A minibinder for an endonuclease domain-containing protein

The target is an endonuclease domain-containing protein from the Bacteroidota/Chlorobiota group.

Target sequence: MSSQRLIIVRRCRELRKRITPAESAVWEIVRNRKFNNLKFLRQPPIIHNLINGQLYYFIADFYCAKLKLVIEIDGASHNESKDYDLMRDTILTEYGLTTLRIKNDDAVNEKTLIQILSEAIKQKG

Starting binder sequence: MIFLMKIGNKAFEFVPDSEEGLEEKYIALIEKLGSIIAESLSKGLSEEEAYKKAEKFLKKFKKKLQ

The predicted pose of the binder on its target:
């Protein structure tokens, strides 16, 4: 029975209760296996370390396990530095995960969004 | 295979089912693996022996999910 486990689960659930227009646009395309019969999760925890009993994790905007693909909406984490983004991407790449970053403006344009998602799937291999 | 995690110097790989709502179960698994390793080391087992015990537990856990 771990308080940090409960904190992480609660945080994921709270993030799922709120959705931006960009997140909603992506979710409408990928939910319920509508995009290429792929299962996407929204706001799942990605736990990358356990050090001295402490869990270290990120919460992805979207995640597809079959493709090892994390999707991040650019600007979802306000005031994020480029150093933090590089650290996150390095950690995820170390575990074989690819990060697709989508700009807010691109995500709300349906044709652009579908093109971005389709290209990402084509490159997964 | 997708996965997550380094505990000490050992990387453990677990493919989460893509179903929503399972994060608590996976976090509990990670904590259990860490507990097995910590307990093993405190009893005087080597790191190699401790990691093997954790791997055995993970294999049993994976079978139960099928």
């Amino acid at each position: 029975m771990s308080s940090q486990r409960l904190i992480i689960v609660r945080r994921c659930r709270e993030l799922r209760k709120r959705i931006t227009p960009a997140e909603s646009a992506v979710w409408e395309i990928v939910r319920n296996r509508k995009f290429n019969n792929l299962k996407f999760l929204r706001q799942p925890p990605i736990i990358h370390n356990l050090i001295n009993g402490q869990l270290y994790y990120f919460i992805a905007d979207f995640y597809c396990a079959k493709l090892k693909l994390v999707i991040e909406i650019d600007g979802a984490s306000h005031n994020e530095s480029k150093d933090y983004d590089l650290m996150r991407d390095t950690i995820l790449t170390e575990y074989g995960l690819t990060t697709l970053r989508i700009k807010n403006d691109d995500a709300v344009n349906e044709k652009t969004l579908i093109q971005i998602l389709s290209e990402a799937i084509k490159q997964k291999g | 295979m997708i996965f997550l995690m380094k505990i000490g110097n050992k990387a453990f790989e677990f493919v989460p089912d893509s179903e929503e709502g399972l994060e608590e179960k996976y976090i509990a698994l990670i904590e259990k693996l860490g507990s097995i390793i910590a307990e093993s080391l405190s009893k005087g087992l080597s790191e190699e022996e401790a990691y093997k015990k954790a791997e055995k537990f993970l294999k049993k856990f994976k079978k139960k999910l099928q």

All structures and outcomes here are computed predictions, not measurements, and real binding may differ.

1. Relative to the starting design, our first running best, the edits I2L, S18W and I27Q make the predicted interaction weaker. Binder I2 originally rests against target Y63, A65 and K68, S18 grazes target K39, and helix residue I27 lies against target R5, I8 and I47. The variant cannot be placed reliably. Polar glutamine may suit the largely hydrophobic patch under position 27 poorly, but we cannot separate the three edits.

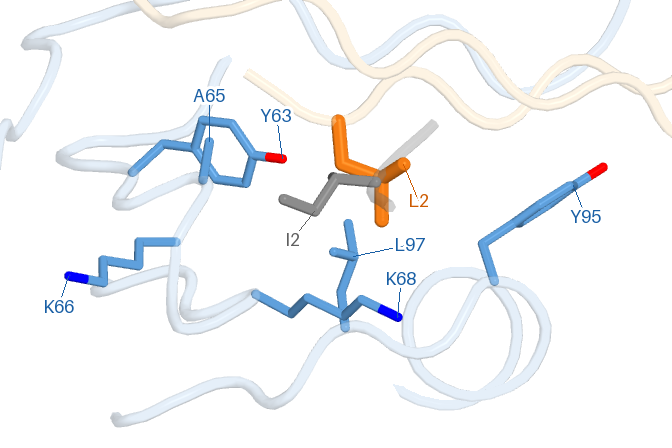
I2L, overlaid on the earlier pose near target Y63, A65 and K68, with the old side chain gray, the new one orange and target residues blue. Each close-up shows one of several predicted models, with close polar atoms joined by dashes; some don't hold up in repeat predictions, and the text doesn't count them.

2. Per the model, binding after K6Q moves downward. K6, in the binder's first strand, forms backbone hydrogen bonds with target H48, L50 and Y95 and a salt bridge with target E94. Neutral glutamine cannot form that bridge, which may matter in this pose, though the variant's placement is too uncertain to check.

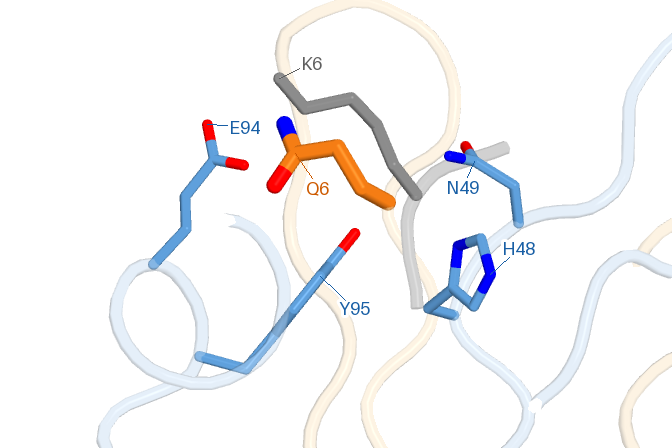
K6Q, overlaid on the earlier pose near target H48, E94 and Y95.

3. Bottom line on I2T, E23L and E31K: poorer predicted binding. In the running best, helix residues E23 and E31 form salt bridges with target R16 and R5, respectively. The edits remove the first charge, reverse the second and make position 2 more polar. Any of these could hurt, and no dependable pose emerges to tell us which.

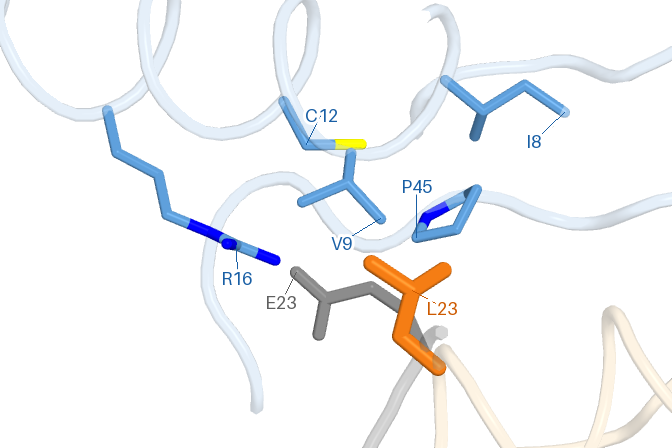
E23L, with target V9, R16 and P45.

4. Relative to the running best, I30T leaves the predicted interaction about as strong. Helix residue I30 touches hydrophobic target I47 and L50, and threonine is smaller and more polar. The variant's pose is uncertain, so this is weak evidence that the position is tolerant. We keep isoleucine.

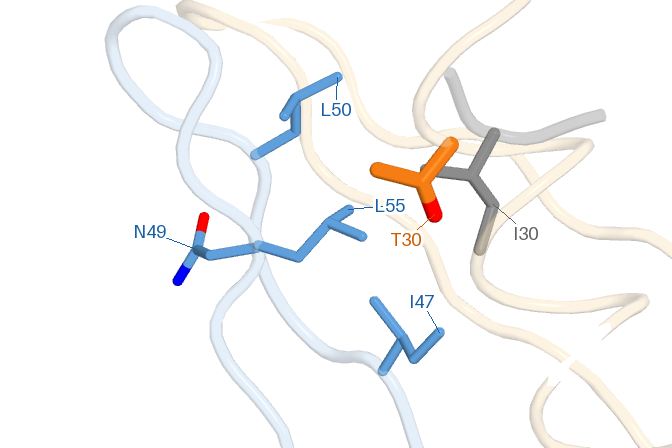
I30T, overlaid on the earlier pose near target I47, L50 and L55.

5. Modelled binding after M5I, K6N and E23D goes down. Binder M5 only brushes target I47, H48 and Y95, while K6 and E23 both hold salt bridges. The model cannot settle on a placement for this variant. Losing the lysine again is a plausible cause, but the other edits may contribute.

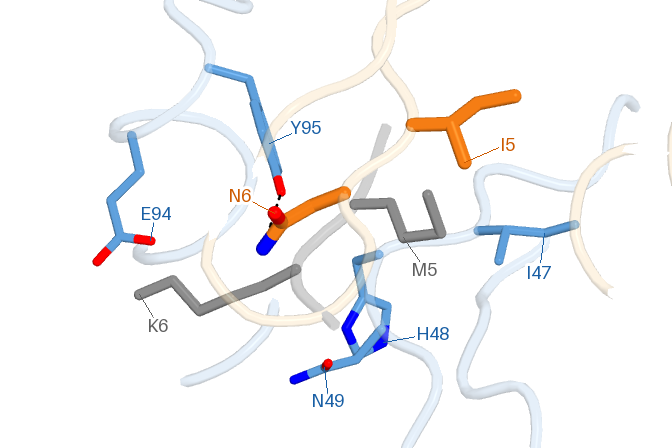
K6N and M5I, with target I47, H48, E94 and Y95.

6. Bottom line on M1E: poorer predicted binding. M1 begins the binder's first strand and has no consistent target contact, and the glutamate variant has no trustworthy pose. The contacts do not explain this result.

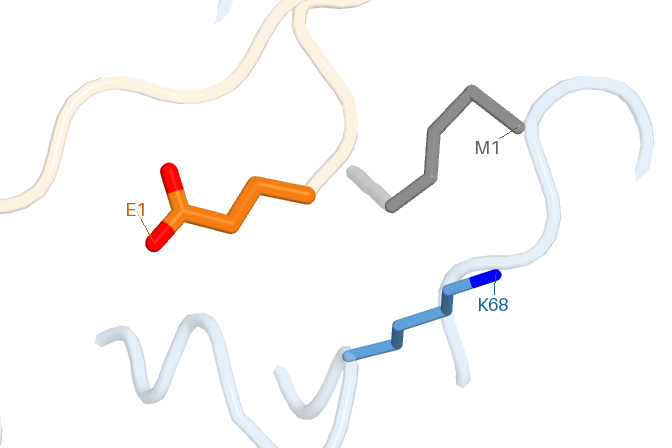
M1E, overlaid on the earlier pose near target K68.

7. Relative to the running best, L4R, P16I and S42K make the predicted interaction much stronger, and all three are carried forward. Binder L4 only skims target I46, I47 and Y95, whereas R4 pairs its backbone with target H48 and L50 and lies against Y95. The pose shifts: binder K6 gives up its backbone pairing with H48, I7 leaves L50, and M1 settles against target I46, H48 and L97. In effect, the binder's strand seems to slide along the target's strand. Positions 16 and 42 have no lasting contact before or after, so R4 is the likeliest cause, although it is not tested alone.

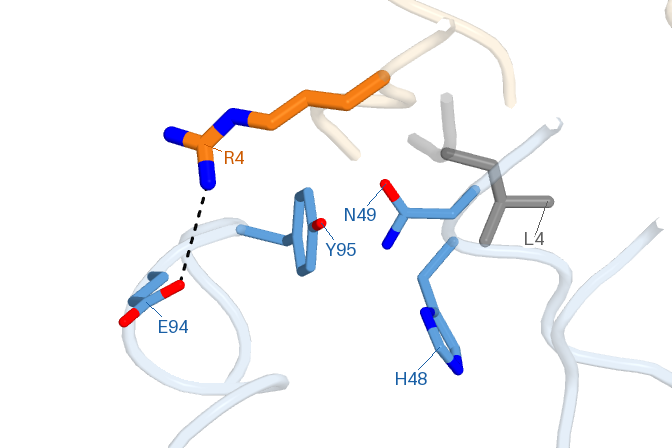
L4R, with the old binder overlaid on the new pose, near target H48, E94 and Y95.

8. Per the model, binding after K6L moves downward. In the shifted pose, binder K6 pairs its backbone with target L50 and N52 and leans on I51. L6 holds none of these contacts, and binder G8 loses its backbone hydrogen bond to N52. This end of the strand appears to come loose without the lysine.

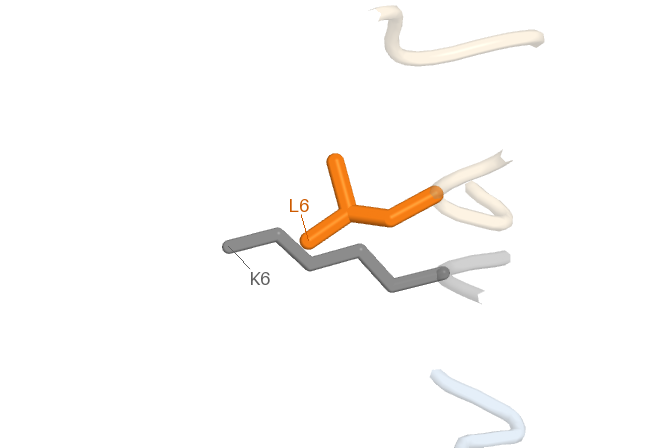
K6L, with the old binder overlaid on the new pose and no target residue close enough to draw.

9. Bottom line on S18F: improved predicted binding, making this the new running best. Binder loop residue S18 lightly touches target L41, P44 and P45, and F18 lightly touches L41, Y63 and A65. An aromatic ring may cover this mostly nonpolar surface better than serine does, but such faint contacts are only a partial explanation.

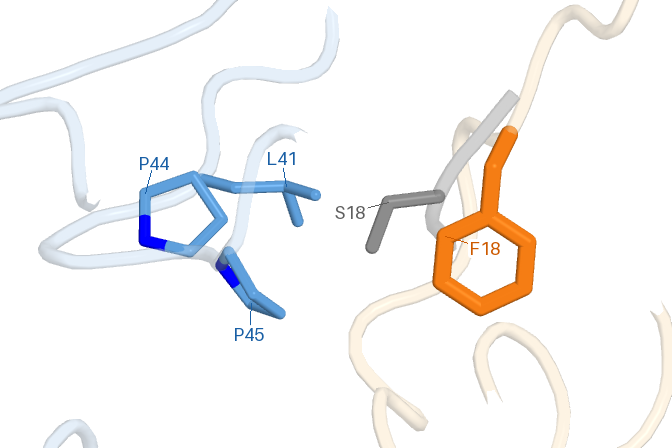
S18F, with target L41, P44 and P45.

10. Relative to the running best, M5F, E20K and Y26L make the predicted interaction much weaker. Binder M5 sits against target L50, and E20 grazes target L41. Helix residue Y26 covers target P45 and I47 and hydrogen-bonds to the I47 backbone. Leucine has neither the ring nor the hydroxyl for that job, but with three edits and no reliable pose, the cause stays open.

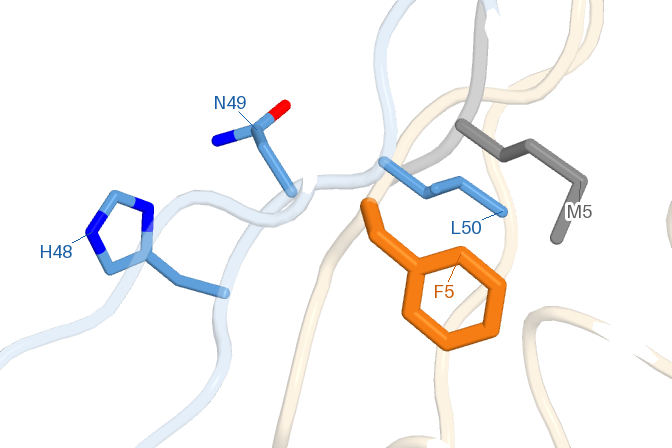
M5F, overlaid on the earlier pose near target H48, N49 and L50.

11. Modelled binding after I30T, now made on the updated running best, drops sharply. T30 still touches target I47 and adds L55. Elsewhere, binder M1 loses target H48 and L97, and I2 trades its backbone pairing with target Y95 for contacts with Y63 and K68. Binder E31 gains a hydrogen bond to target Q4. Isoleucine may help seat the helix and strand together in this pose. Compare variant 4: an edit's effect can depend on the design that receives it.

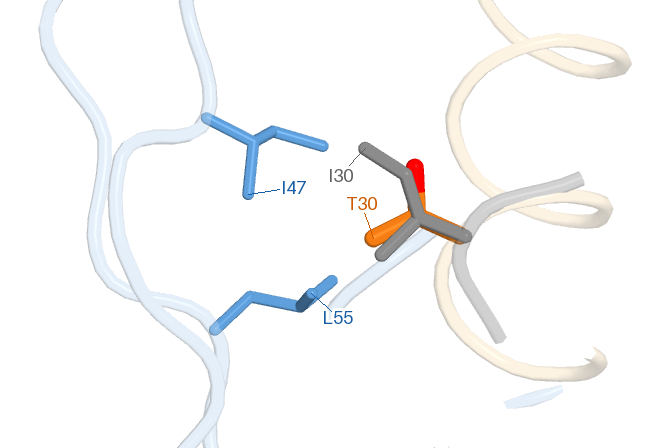
I30T, with target I47 and L55.

12. Bottom line on G8D: poorer predicted binding. G8, in the loop after the binder's first strand, makes a backbone hydrogen bond to target N52, which D8 merely brushes. Glycine can adopt backbone angles that other residues find costly, and that may allow the bond. A new contact between binder E24 and target R5 does not offset the loss.

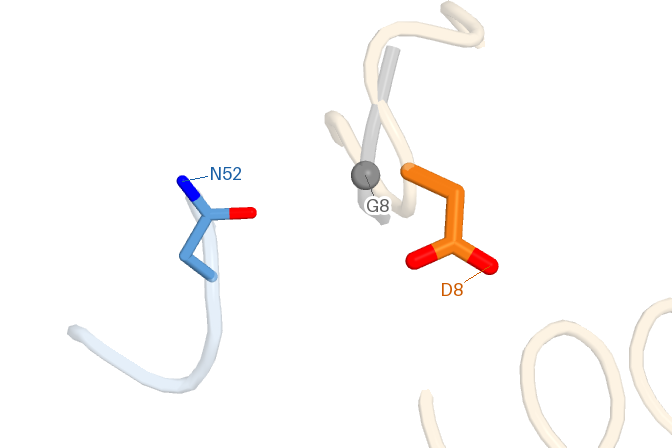
G8D, with target N52.

13. Relative to the running best, E23D makes the predicted interaction neither clearly stronger nor weaker, and E23 stays. The shorter aspartate keeps the salt bridge with target R16 but loses touch with P45, while binder E20 gains a salt bridge with target R33. Charge seems to matter more than length at position 23.

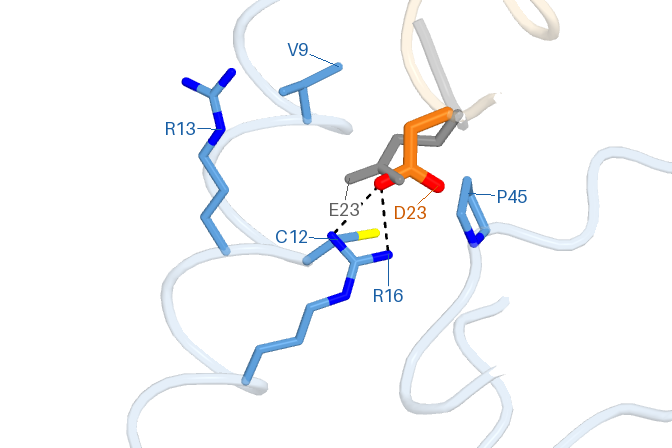
E23D, with target R13, R16 and P45.

14. Per the model, binding after F3D, R4L and F18D moves far downward. Binder F3 lies across target I47, H48, N49 and L50, whereas D3 only skims H48, N49 and Y95. L4 keeps the backbone pairing with H48 but touches N49 and L50 through packing, no longer resting on Y95. D18 has no consistent contact. The pose shifts, and binder M1 leaves target I46, H48 and L97 for I51. Replacing aromatic rings with charges on largely nonpolar surfaces probably hurts, though no edit is isolated.

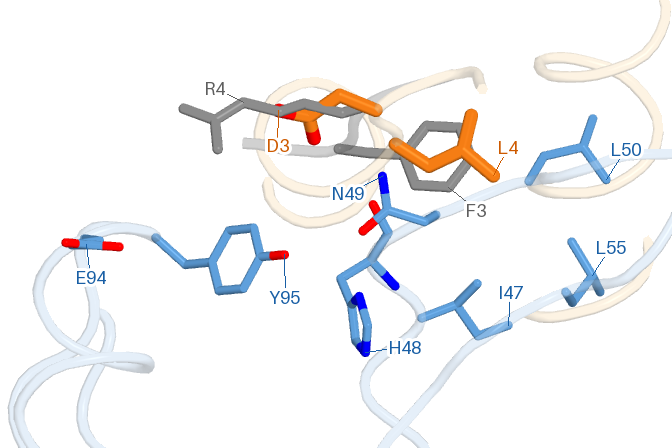
R4L and F3D, with target I47, H48, L50 and Y95.

15. Bottom line on N9D: predicted binding essentially unaffected, so N9 stays. Neither side chain at this binder loop position engages the target steadily, which may explain the tolerance. A salt bridge appears between binder R4 and target E94, without a clear benefit.

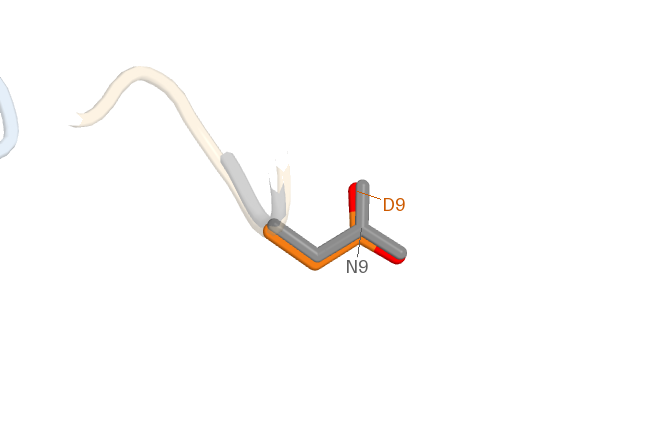
N9D, with no target residue close enough to draw.

16. Relative to the running best, K6E makes the predicted interaction weaker. E6 keeps the lysine's backbone bonds with target L50 and N52 and its contact with I51, so the contacts do not explain the decline. Reversing the charge might matter, but neutral replacements also fare worse.

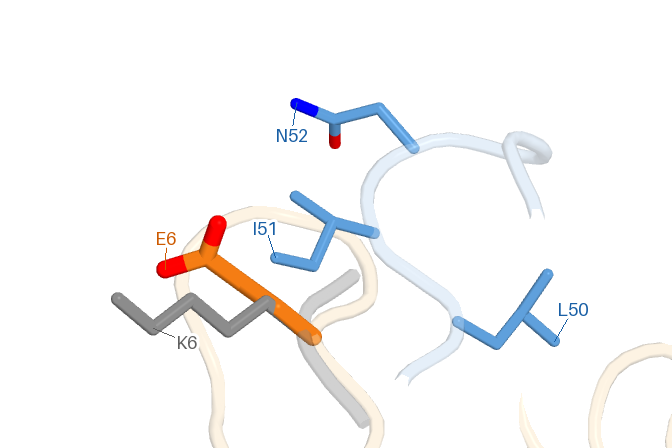
K6E, with target L50, I51 and N52.

17. Modelled binding after K6V falls steeply. V6 also preserves the contacts with target L50, I51 and N52, while binder F18 gains target I47 and E24 gains target R5. Again the contacts offer no explanation. Every replacement of K6 fares worse, suggesting that its combination of length and positive charge is useful.

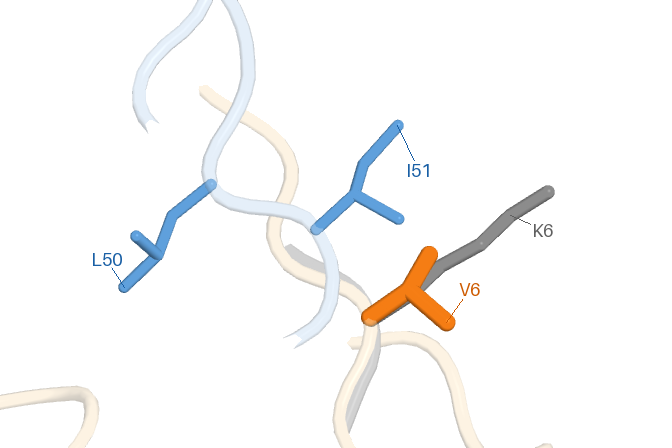
K6V, with target L50 and I51.

18. Bottom line on L22P: improved predicted binding, and the edit is kept. Position 22, in the loop just before the binder's first helix, has no steady target contact with either residue. Nearby, binder E20 gains a salt bridge with target R33 and a contact with K39, while E24 loses touch with target M1. Proline restricts the backbone and may hold the loop in a useful shape. The R33 bridge also appears in variant 13 without a gain, so it may not be the whole reason.

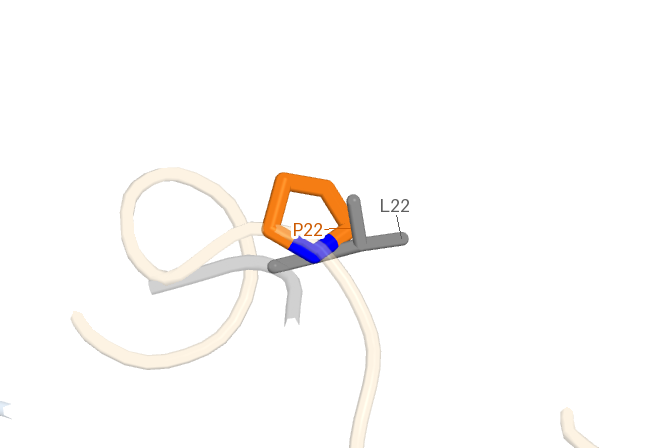
L22P, with no target residue close enough to draw.

The overall best design is variant 18, which carries L4R, P16I, S18F, L22P and S42K. It is predicted to bind far better than the start, with a confidently modelled interface.

Final binder sequence: MIFRMKIGNKAFEFVIDFEEGPEEKYIALIEKLGSIIAESLKKGLSEEEAYKKAEKFLKKFKKKLQ

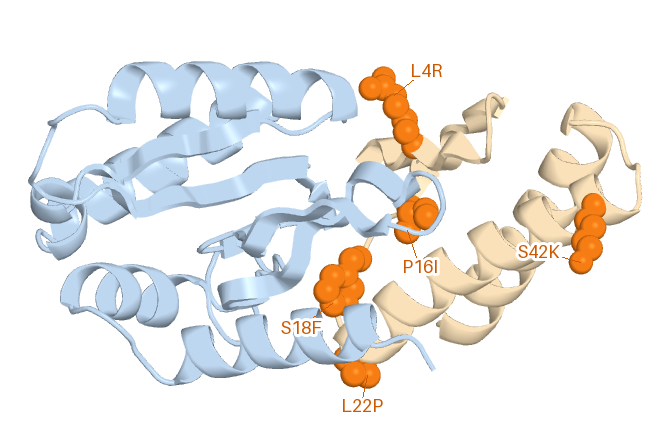
The whole final complex, with the target pale blue, the binder pale orange and side chains that differ from the start as orange spheres.

What does this target want from a binder? The predictions favor a strand whose backbone pairs with target H48, L50, N52 and Y95. Along it, they favor nonpolar M1, I2, F3 and M5 against the surface around target I46, I47, L50, Y95 and L97. Arginine at binder position 4 reaches target E94 and Y95, and lysine at 6 and glycine at 8 outperform their tested replacements.

Beside the strand, the predictions favor a helix with Y26, I27 and I30 covering target I47, ringed by acidic residues: binder E20, E23, E24 and E31 meet target R33, R16, R13 and R5, respectively. Aspartate also serves at 23. The loop leading into the helix does better with phenylalanine at 18, against target L41 and P45, and proline at 22.

The predictions argue against replacing K6, putting aspartate at 8 or putting threonine at 30 in this pose. They also suggest avoiding the loss of aromatic side chains at 3 and 26 or of the helix's negative charges, though that evidence comes only from combined edits.